# Substitutions in a minibinder against bacterial L-2-amino-thiazoline-4-carboxylic acid hydrolase

Target hydrolase: MKKFSKRKTNYTTEGQENLAKSALISQTRTNPYTWKFDYIKGKNNNEYTAIFKTCGICKLMNELNLTEYIPALCSLDYVMAEMNNTTFTREYTLASGGPYCDCHYNHRN

Starting minibinder: QHLSLKDVKREMAQLKKDIMYILQNISKKKIAKKKVVKALENFKDPTKNAKEYANYKIPEIDLKGKKGTKTLAENMKIFKKLLKKLKKKLQ

Predicted structure:
């Protein structure tokens, strides 16, 4: 799916610039099942925050009356970050009626 | 066959990707129904091949916003119920 062999990591200057660009692009999408987010640069290239104002999975699963299953999918975000040697934290979720999903990433060297 | 904790984490990450793929194809009313059915048939429970990791805890924020943890085994039970519902929607 994503075969960017020379641009595989978010935790470089280029990776952070690509995330910021992706956040801007996300705001232009009209498809209702998209992930619109804001990018917030951390203190260095090993950390950043993505603030998701919409979540395509939440919208789809709520429309299918599968709301009770959403937390199980969201919980795997922690596992996926750990596989990339990254600490992932979150205070709010859209699934719980929160104002956004605040996704905080801290990459460990 | 016995899986390491790293292998179990990899299988869990793949399961999430497969579920998201299935859901996206359902929302698009995709003609590629064959690929969706194949993804559903290939779902596996990695904790069955590594039972000592069934109690490995992962963070969760529930539907009320309460922070807690859930075991991989509990998360897999929920995925199995979801898969059953998704299979019915494709029939």
């Amino acid at each position: 799916m994503k075969k960017f062999s020379k641009r595989k990591t978010n935790y470089t200057t280029e990776g952070q610039e690509n995330l910021a660009k992706s956040a801007l692009i996300s705001q232009t999408r009209t498809n209702p099942y998209t992930w619109k987010f804001d990018y917030i640069k951390g203190k260095n290239n090993n950390e950043y925050t993505a603030i998701f104002k919409t979540c395509g999975i939440c919208k789809l699963m709520n429309e299918l009356n599968l709301t009770e299953y959403i937390p199980a999918l969201c919980s795997l975000d922690y596992v996926m970050a750990e596989m990339n040697n990254t600490t992932f934290t979150r205070e709010y979720t859209l699934a719980s009626g929160g104002p956004y999903c605040d996704c905080h990433y801290n990459h460990r060297n | 066959q016995h899986l390491s904790l790293k292998d179990v984490k990899r299988e869990m990450a793949q399961l999430k990707k497969d579920i998201m793929y299935i859901l996206q194809n359902i929302s698009k009313k995709k003609i590629a129904k064959k690929k969706v059915v194949k993804a559903l048939e290939n779902f596996k429970d990695p904790t069955k091949n590594a039972k000592e990791y069934a109690n490995y805890k992962i963070p969760e924020i529930d539907l009320k916003g309460k922070k807690g943890t859930k075991t991989l085994a509990e998360n897999m039970k929920i995925f199995k119920k979801l898969l059953k519902k998704l299979k019915k929607k494709l029939q």

All structures and binding outcomes described here were predicted computationally rather than measured.

## L63N

The L63N mutant ranked about level with the starting design, which remained the template, the best design so far. In a binder loop, Leu63 had rested against target Thr67, Pro71 and Ala95. Asparagine gave up Ala95 but kept Pro71 and hydrogen-bonded to the Thr67 backbone, perhaps offsetting the lost packing.

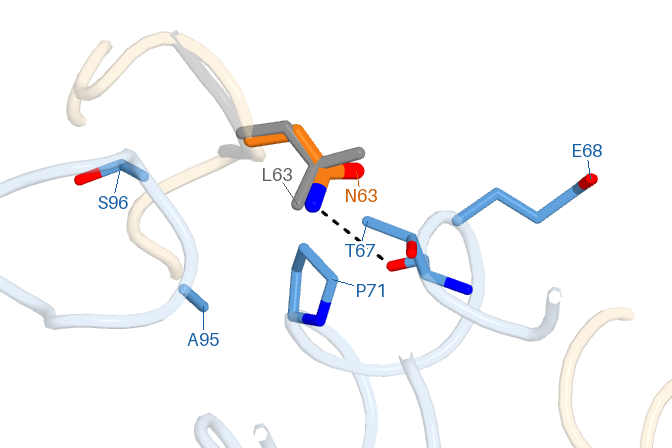
L63N near target Thr67, Pro71 and Ala95, with the old side chain gray, the new one orange and target residues blue. In every panel, a dashed line is a polar contact in that particular model; the text goes by what most predictions agree on, which may be fewer bonds.

## L23Q/E60W/L63K

This mutant was predicted to impair binding and was discarded. In binder helix 1, Leu23 had packed against target Leu60 and Met61; glutamine left Met61, reached Trp35 and Ile57, and hydrogen-bonded to the Tyr33 backbone. Binder Trp60 added target Ala72 to the existing Pro71 contact, while binder Lys63 traded the leucine's partners for target Glu68. Replacing both leucines with polar residues may have been costly, although no substitution was isolated.

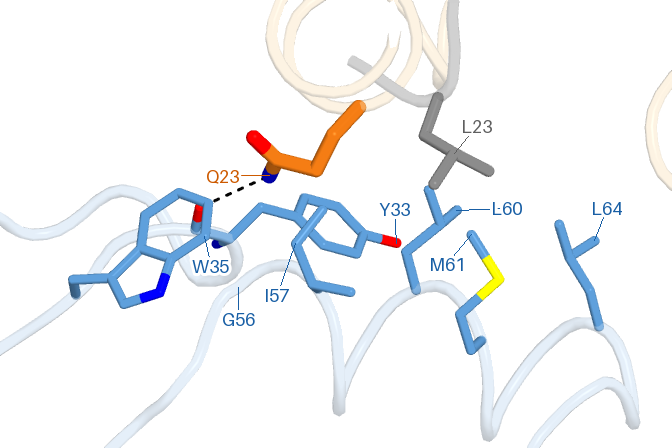
L23Q with target Tyr33, Trp35, Ile57, Leu60 and Met61.

## K89E

The calculation strongly disfavored K89E, and the template was kept. Lys89, in binder helix 3, had lain against target Leu66, whereas glutamate made no lasting contact. Binder Leu82 also lost target Met61, and binder Lys85 lost target Tyr69. A shorter, acidic side chain probably suited this nonpolar patch poorly.

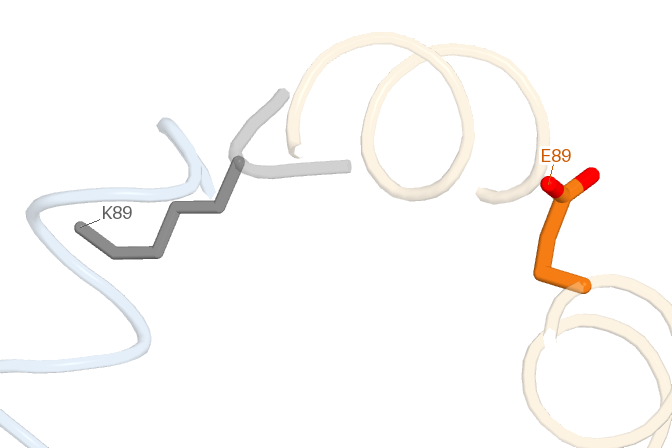
K89E, with the old binder overlaid on the new pose and no target residue near enough to draw.

## F79P

F79P ranked far lower and was rejected. From helix 3, binder Phe79 had covered target Ala72, Leu73 and Leu76, but the mutant could not be placed reliably on the target. Proline removed the aromatic ring and, lacking a backbone amide hydrogen, probably also disrupted the helix.

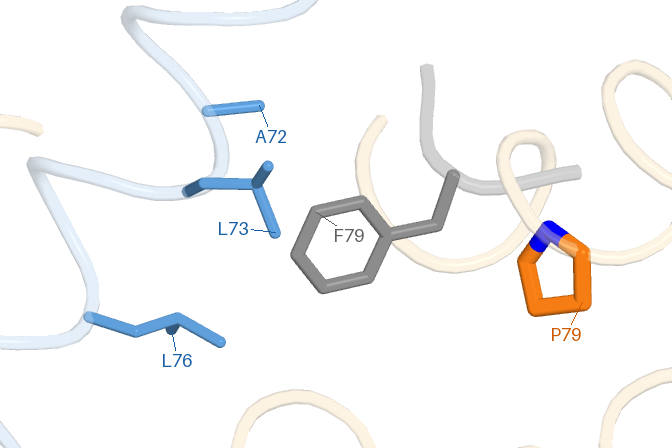
F79P overlaid on the earlier pose, with target Ala72, Leu73 and Leu76.

## K17L/A32I/E60I

Together, these substitutions were predicted to improve binding, and the mutant became the template. In binder helix 1, Lys17 had lacked a stable partner, whereas leucine packed against target Phe4. Nearby, binder Ala13 also met Phe4, and binder Gln14 hydrogen-bonded to the backbone of target Lys2. In binder strand 1, Ile60 kept the glutamate's contact with target Pro71 and added Ser75. Binder loop position 32 made no persistent contact with either side chain. Added nonpolar packing plausibly explained the gain, but the individual contributions were unresolved.

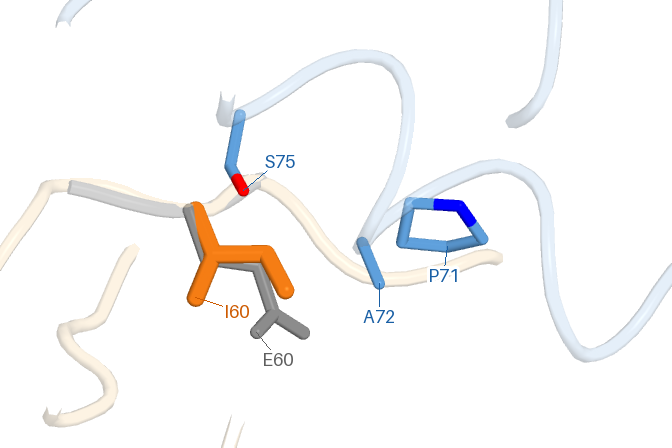
E60I with target Pro71, Ala72 and Ser75.

## M12L/P59K/L82E

This combination was heavily disfavored by the calculation and was dropped. The binder shifted, and its residue 12 moved from target Leu76 to Val79. Binder Lys59 lost the proline's contact with target Tyr78. Binder Leu82 had nestled among target Met61, Leu66 and Tyr69, whereas glutamate only grazed Tyr69. A charge in that hydrophobic cluster was a likely liability, though the other substitutions may have contributed.

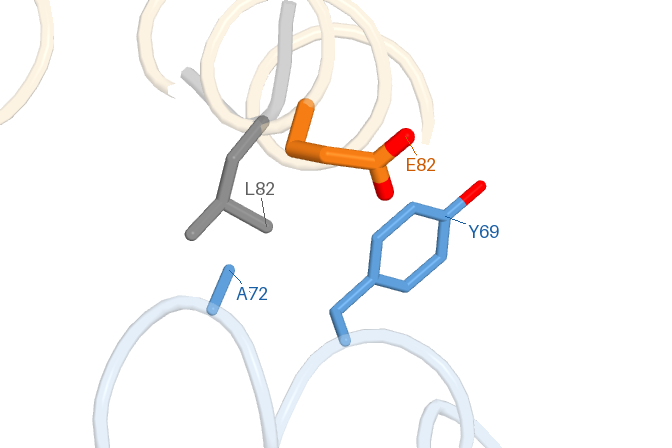
L82E with target Tyr69 and Ala72, the old binder overlaid on the new pose.

## L23K

Predicted binding weakened with L23K, so the template stood. Binder Leu23 had contacted target Ile57 and Met61; lysine kept Ile57 but exchanged Met61 for Trp35. Binder Gln14 also lost its hydrogen bonds to the target's N-terminal backbone. Like glutamine earlier, lysine abandoned Met61, suggesting that this site preferred a hydrophobic side chain.

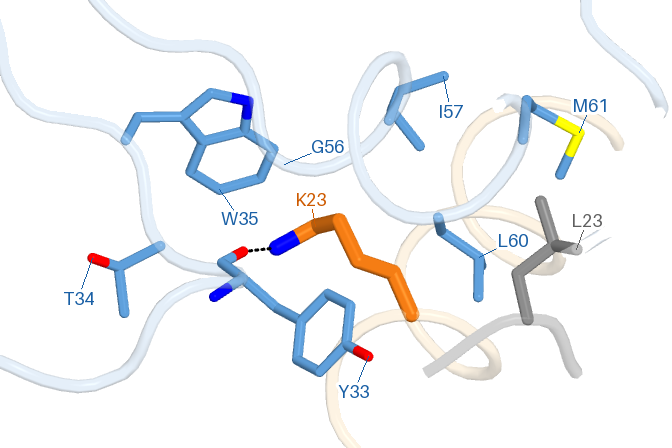
L23K with target Trp35, Ile57 and Met61.

## L17W/D18L/V36F

These substitutions left the ranking essentially unchanged and were not retained. Binder Trp17 lay against target Phe4, as leucine had. Binder Asp18 and Val36 had only brushed the target's N-terminus, and their replacements found no regular partner. Binder Ala13 lost Phe4, so the added bulk did not appear to extend this patch.

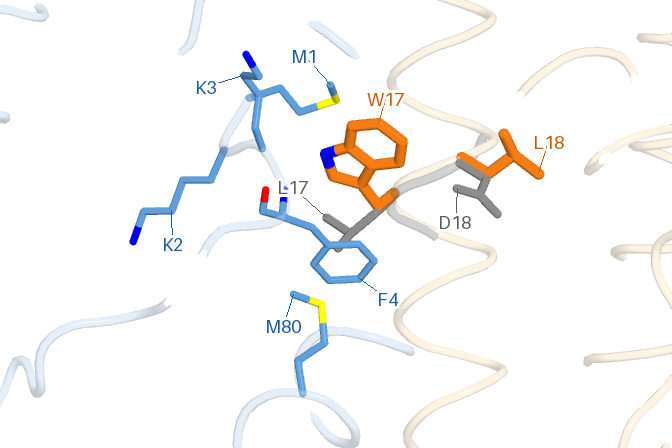
L17W and D18L with target Met1, Lys2, Lys3 and Phe4.

## P59E

P59E was predicted to bind much like the template and was not adopted. Glutamate preserved the strand 1 proline's packing against target Tyr78, although neighboring binder Ile58 lost target Ser75. The proline ring therefore seemed dispensable.

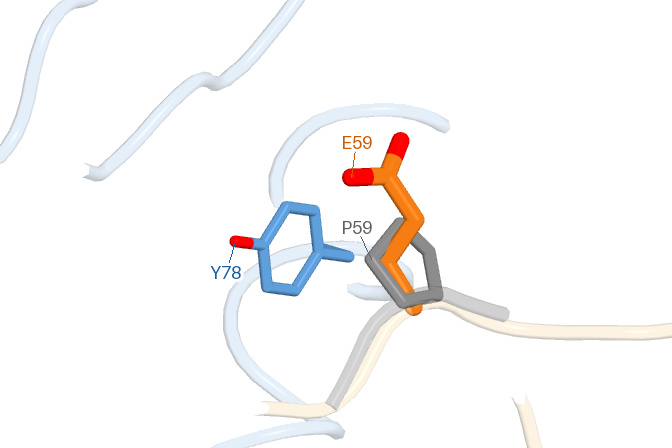
P59E beside target Tyr78.

## K85N

The calculation was indifferent to K85N, which was set aside. In helix 3, binder Lys85 had spanned target Leu66 and Tyr69, while the shorter asparagine reached only Leu66. Neither the charge nor this Tyr69 contact appeared essential.

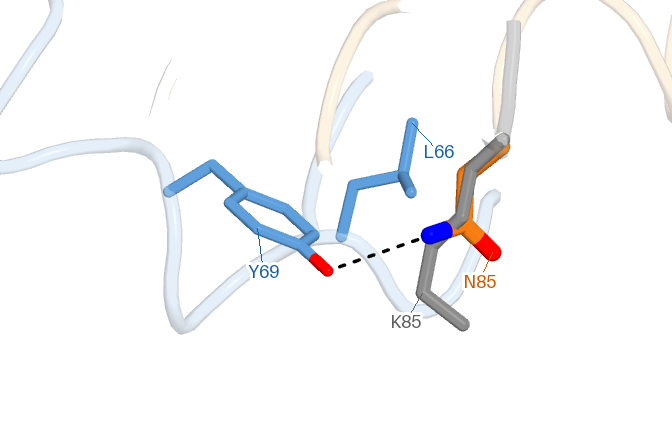
K85N with target Leu66 and Tyr69.

## K64N

K64N ranked alongside the template and did not replace it. Lysine and asparagine at this binder loop position both made only glancing contact with target Ser96, consistent with a peripheral role.

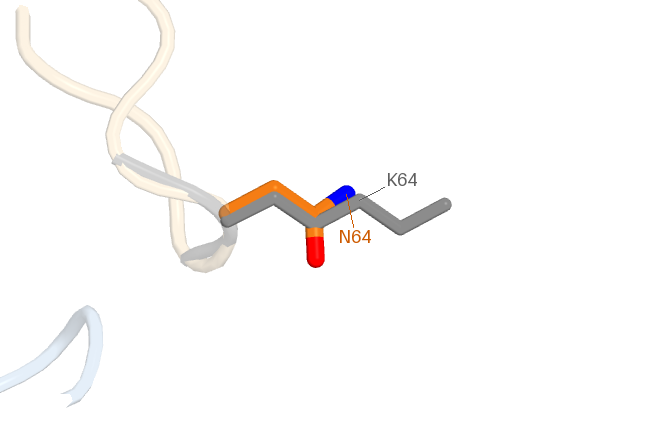
K64N, with no target residue near enough to draw.

## K9L

K9L was favored by the calculation and became the template. In binder helix 1, leucine contacted target Val79 and Met83, just as lysine had. Elsewhere, binder Ala39 gained target Met1, while binder Ile26 and Asn75 lost target Leu64 and Ala72, respectively. With the partners at position 9 unchanged, the benefit may have come from fitting leucine's uncharged side chain to a hydrophobic surface.

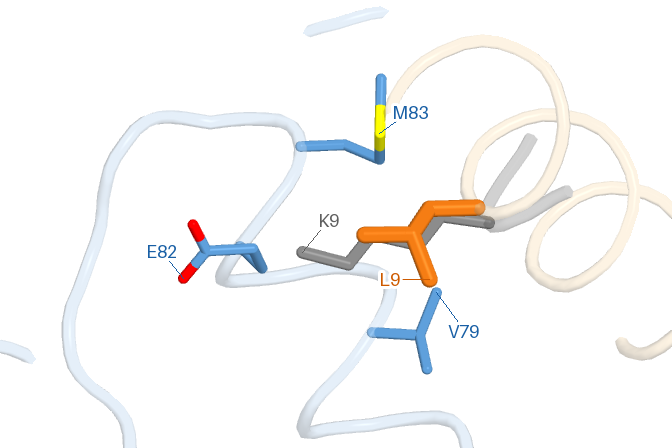
K9L with target Val79, Glu82 and Met83.

## I60F

No clear change in predicted binding followed I60F, and isoleucine was retained. The binder's new phenylalanine kept target Pro71 but exchanged Ser75 for Ala72, and binder Lys67 gained a hydrogen bond to the backbone of target Glu91. The site apparently accepted either hydrophobic shape.

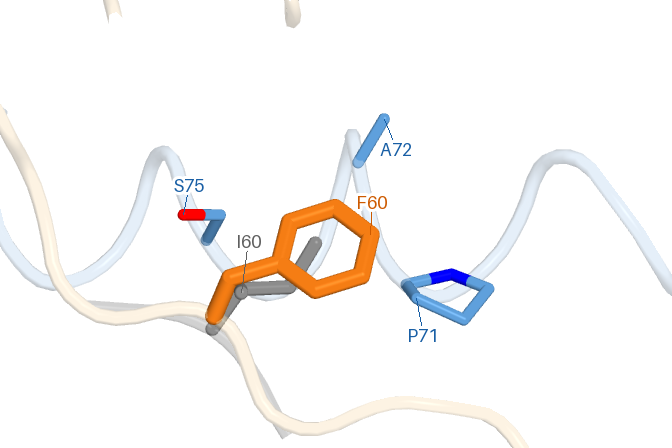
I60F with target Pro71, Ala72 and Ser75.

## K89L

The K89L mutant ranked about the same, leaving the template in place. Binder Lys89 had packed against target Leu64 in this template, and leucine made only marginal contact there. Because losing the positive charge was tolerated, the earlier K89E penalty more likely reflected the introduced acid.

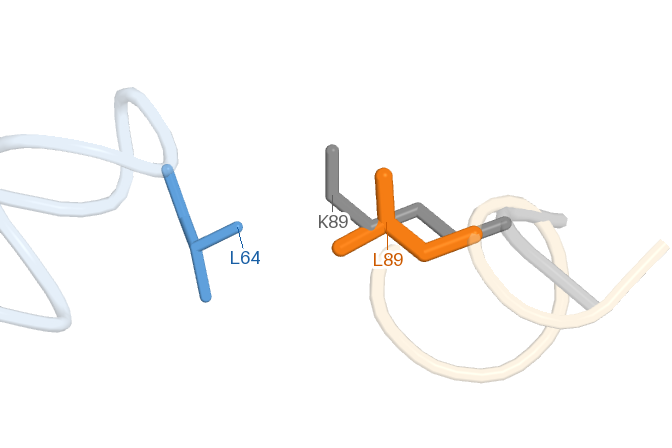
K89L beside target Leu64.

## K6Y/K33T/L63I

This mutant ranked lower and was not carried forward. Tyrosine at binder position 6, in helix 1, removed a positive charge close to the target's own Lys6 and packed against that residue and Met83. Binder position 33 had no stable partner before or after, and binder Ile63 retained target Thr67, Pro71 and Ala95. The contacts did not explain the decline.

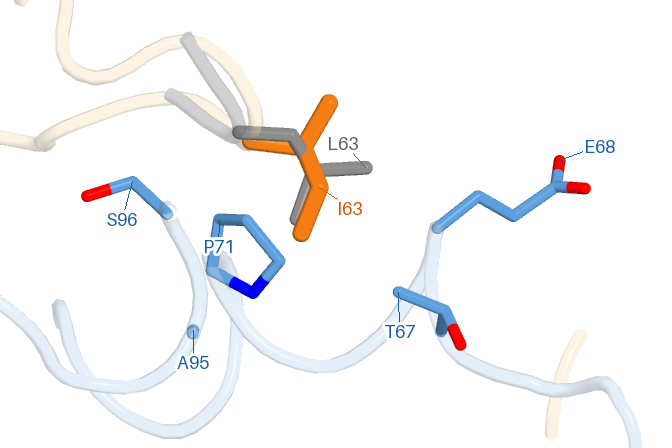
L63I with target Thr67, Pro71 and Ala95.

## M12L/D45K/L63I

The calculation disfavored this set, and the template was unchanged. Binder Leu12 kept the methionine's contact with target Leu76 and added Val79, but binder Leu9 lost target Met83. Binder loop position 45 remained without a lasting contact, and Ile63 again kept the leucine's partners. M12L and L63I had each now appeared in two lower-ranking mutants, but neither was tested alone.

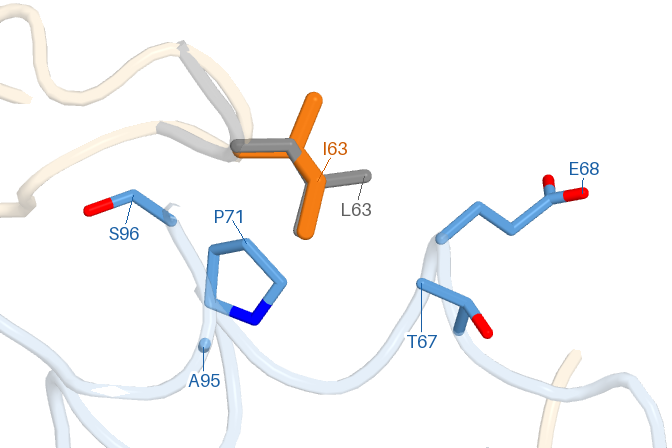
L63I beside target Thr67, Glu68, Pro71 and Ala95.

## L9I/D18K/P59E

These substitutions were predicted to impair binding severely and were rejected. Binder Ile9 still contacted target Val79 and Met83, and binder Glu59 still met target Tyr78. Binder Lys18 lost the aspartate's contact with target Met1, while binder Ala13 and Gln14 lost target Phe4 and Lys2, respectively. P59E alone had been neutral in the previous template, which pointed toward the other substitutions. Lys18 may have been repelled by the lysine-rich target N-terminus, or β-branched isoleucine may have suited the helix less well than leucine.

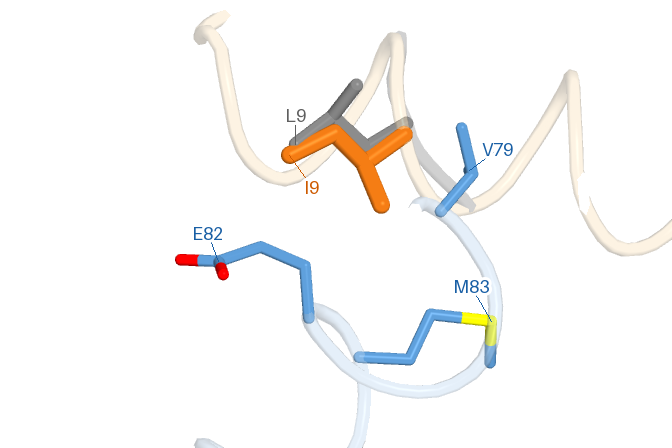
L9I with target Val79, Glu82 and Met83.

## Final design and interface preferences

The best design, K9L/K17L/A32I/E60I, ranked far higher than the starting minibinder and had a confidently predicted interface.

Final minibinder: QHLSLKDVLREMAQLKLDIMYILQNISKKKIIKKKVVKALENFKDPTKNAKEYANYKIPIIDLKGKKGTKTLAENMKIFKKLLKKLKKKLQ

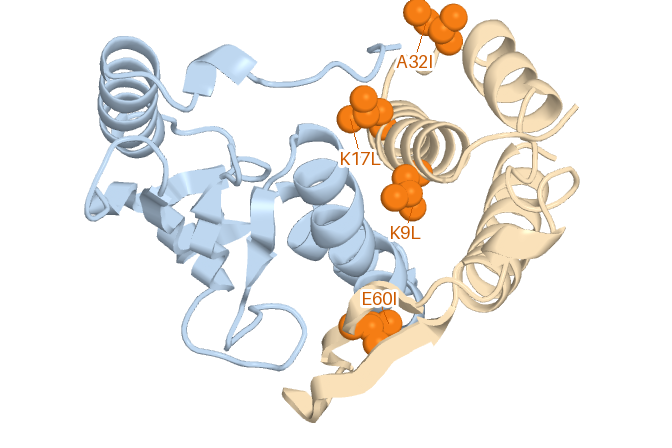
The final complex, with the target pale blue, the binder pale orange and substituted side chains as orange spheres.

The predictions favored a largely hydrophobic face against the target's helices. In binder helix 1, they supported Leu9 on target Val79 and Met83, and Leu23 on target Ile57 and Met61. Binder Lys16 formed a salt bridge with target Asp77 but was never varied. In helix 3, the best design kept Phe79 on target Ala72, Leu73 and Leu76, and Leu82 on target Met61, Leu66 and Tyr69.

Nonpolar residues at binder position 17, against target Phe4, and position 60, against target Pro71, were favored as part of a combined change, and aromatic replacements brought no further gain. Binder positions 59, 63, 64 and 85 each tolerated a polar substitution.

The calculations argued most directly against proline at binder position 79, glutamate at 89 and lysine at 23. Glutamate at 82, lysine at 18 and isoleucine at 9 were also suspect, although each was disfavored only in combination with other substitutions.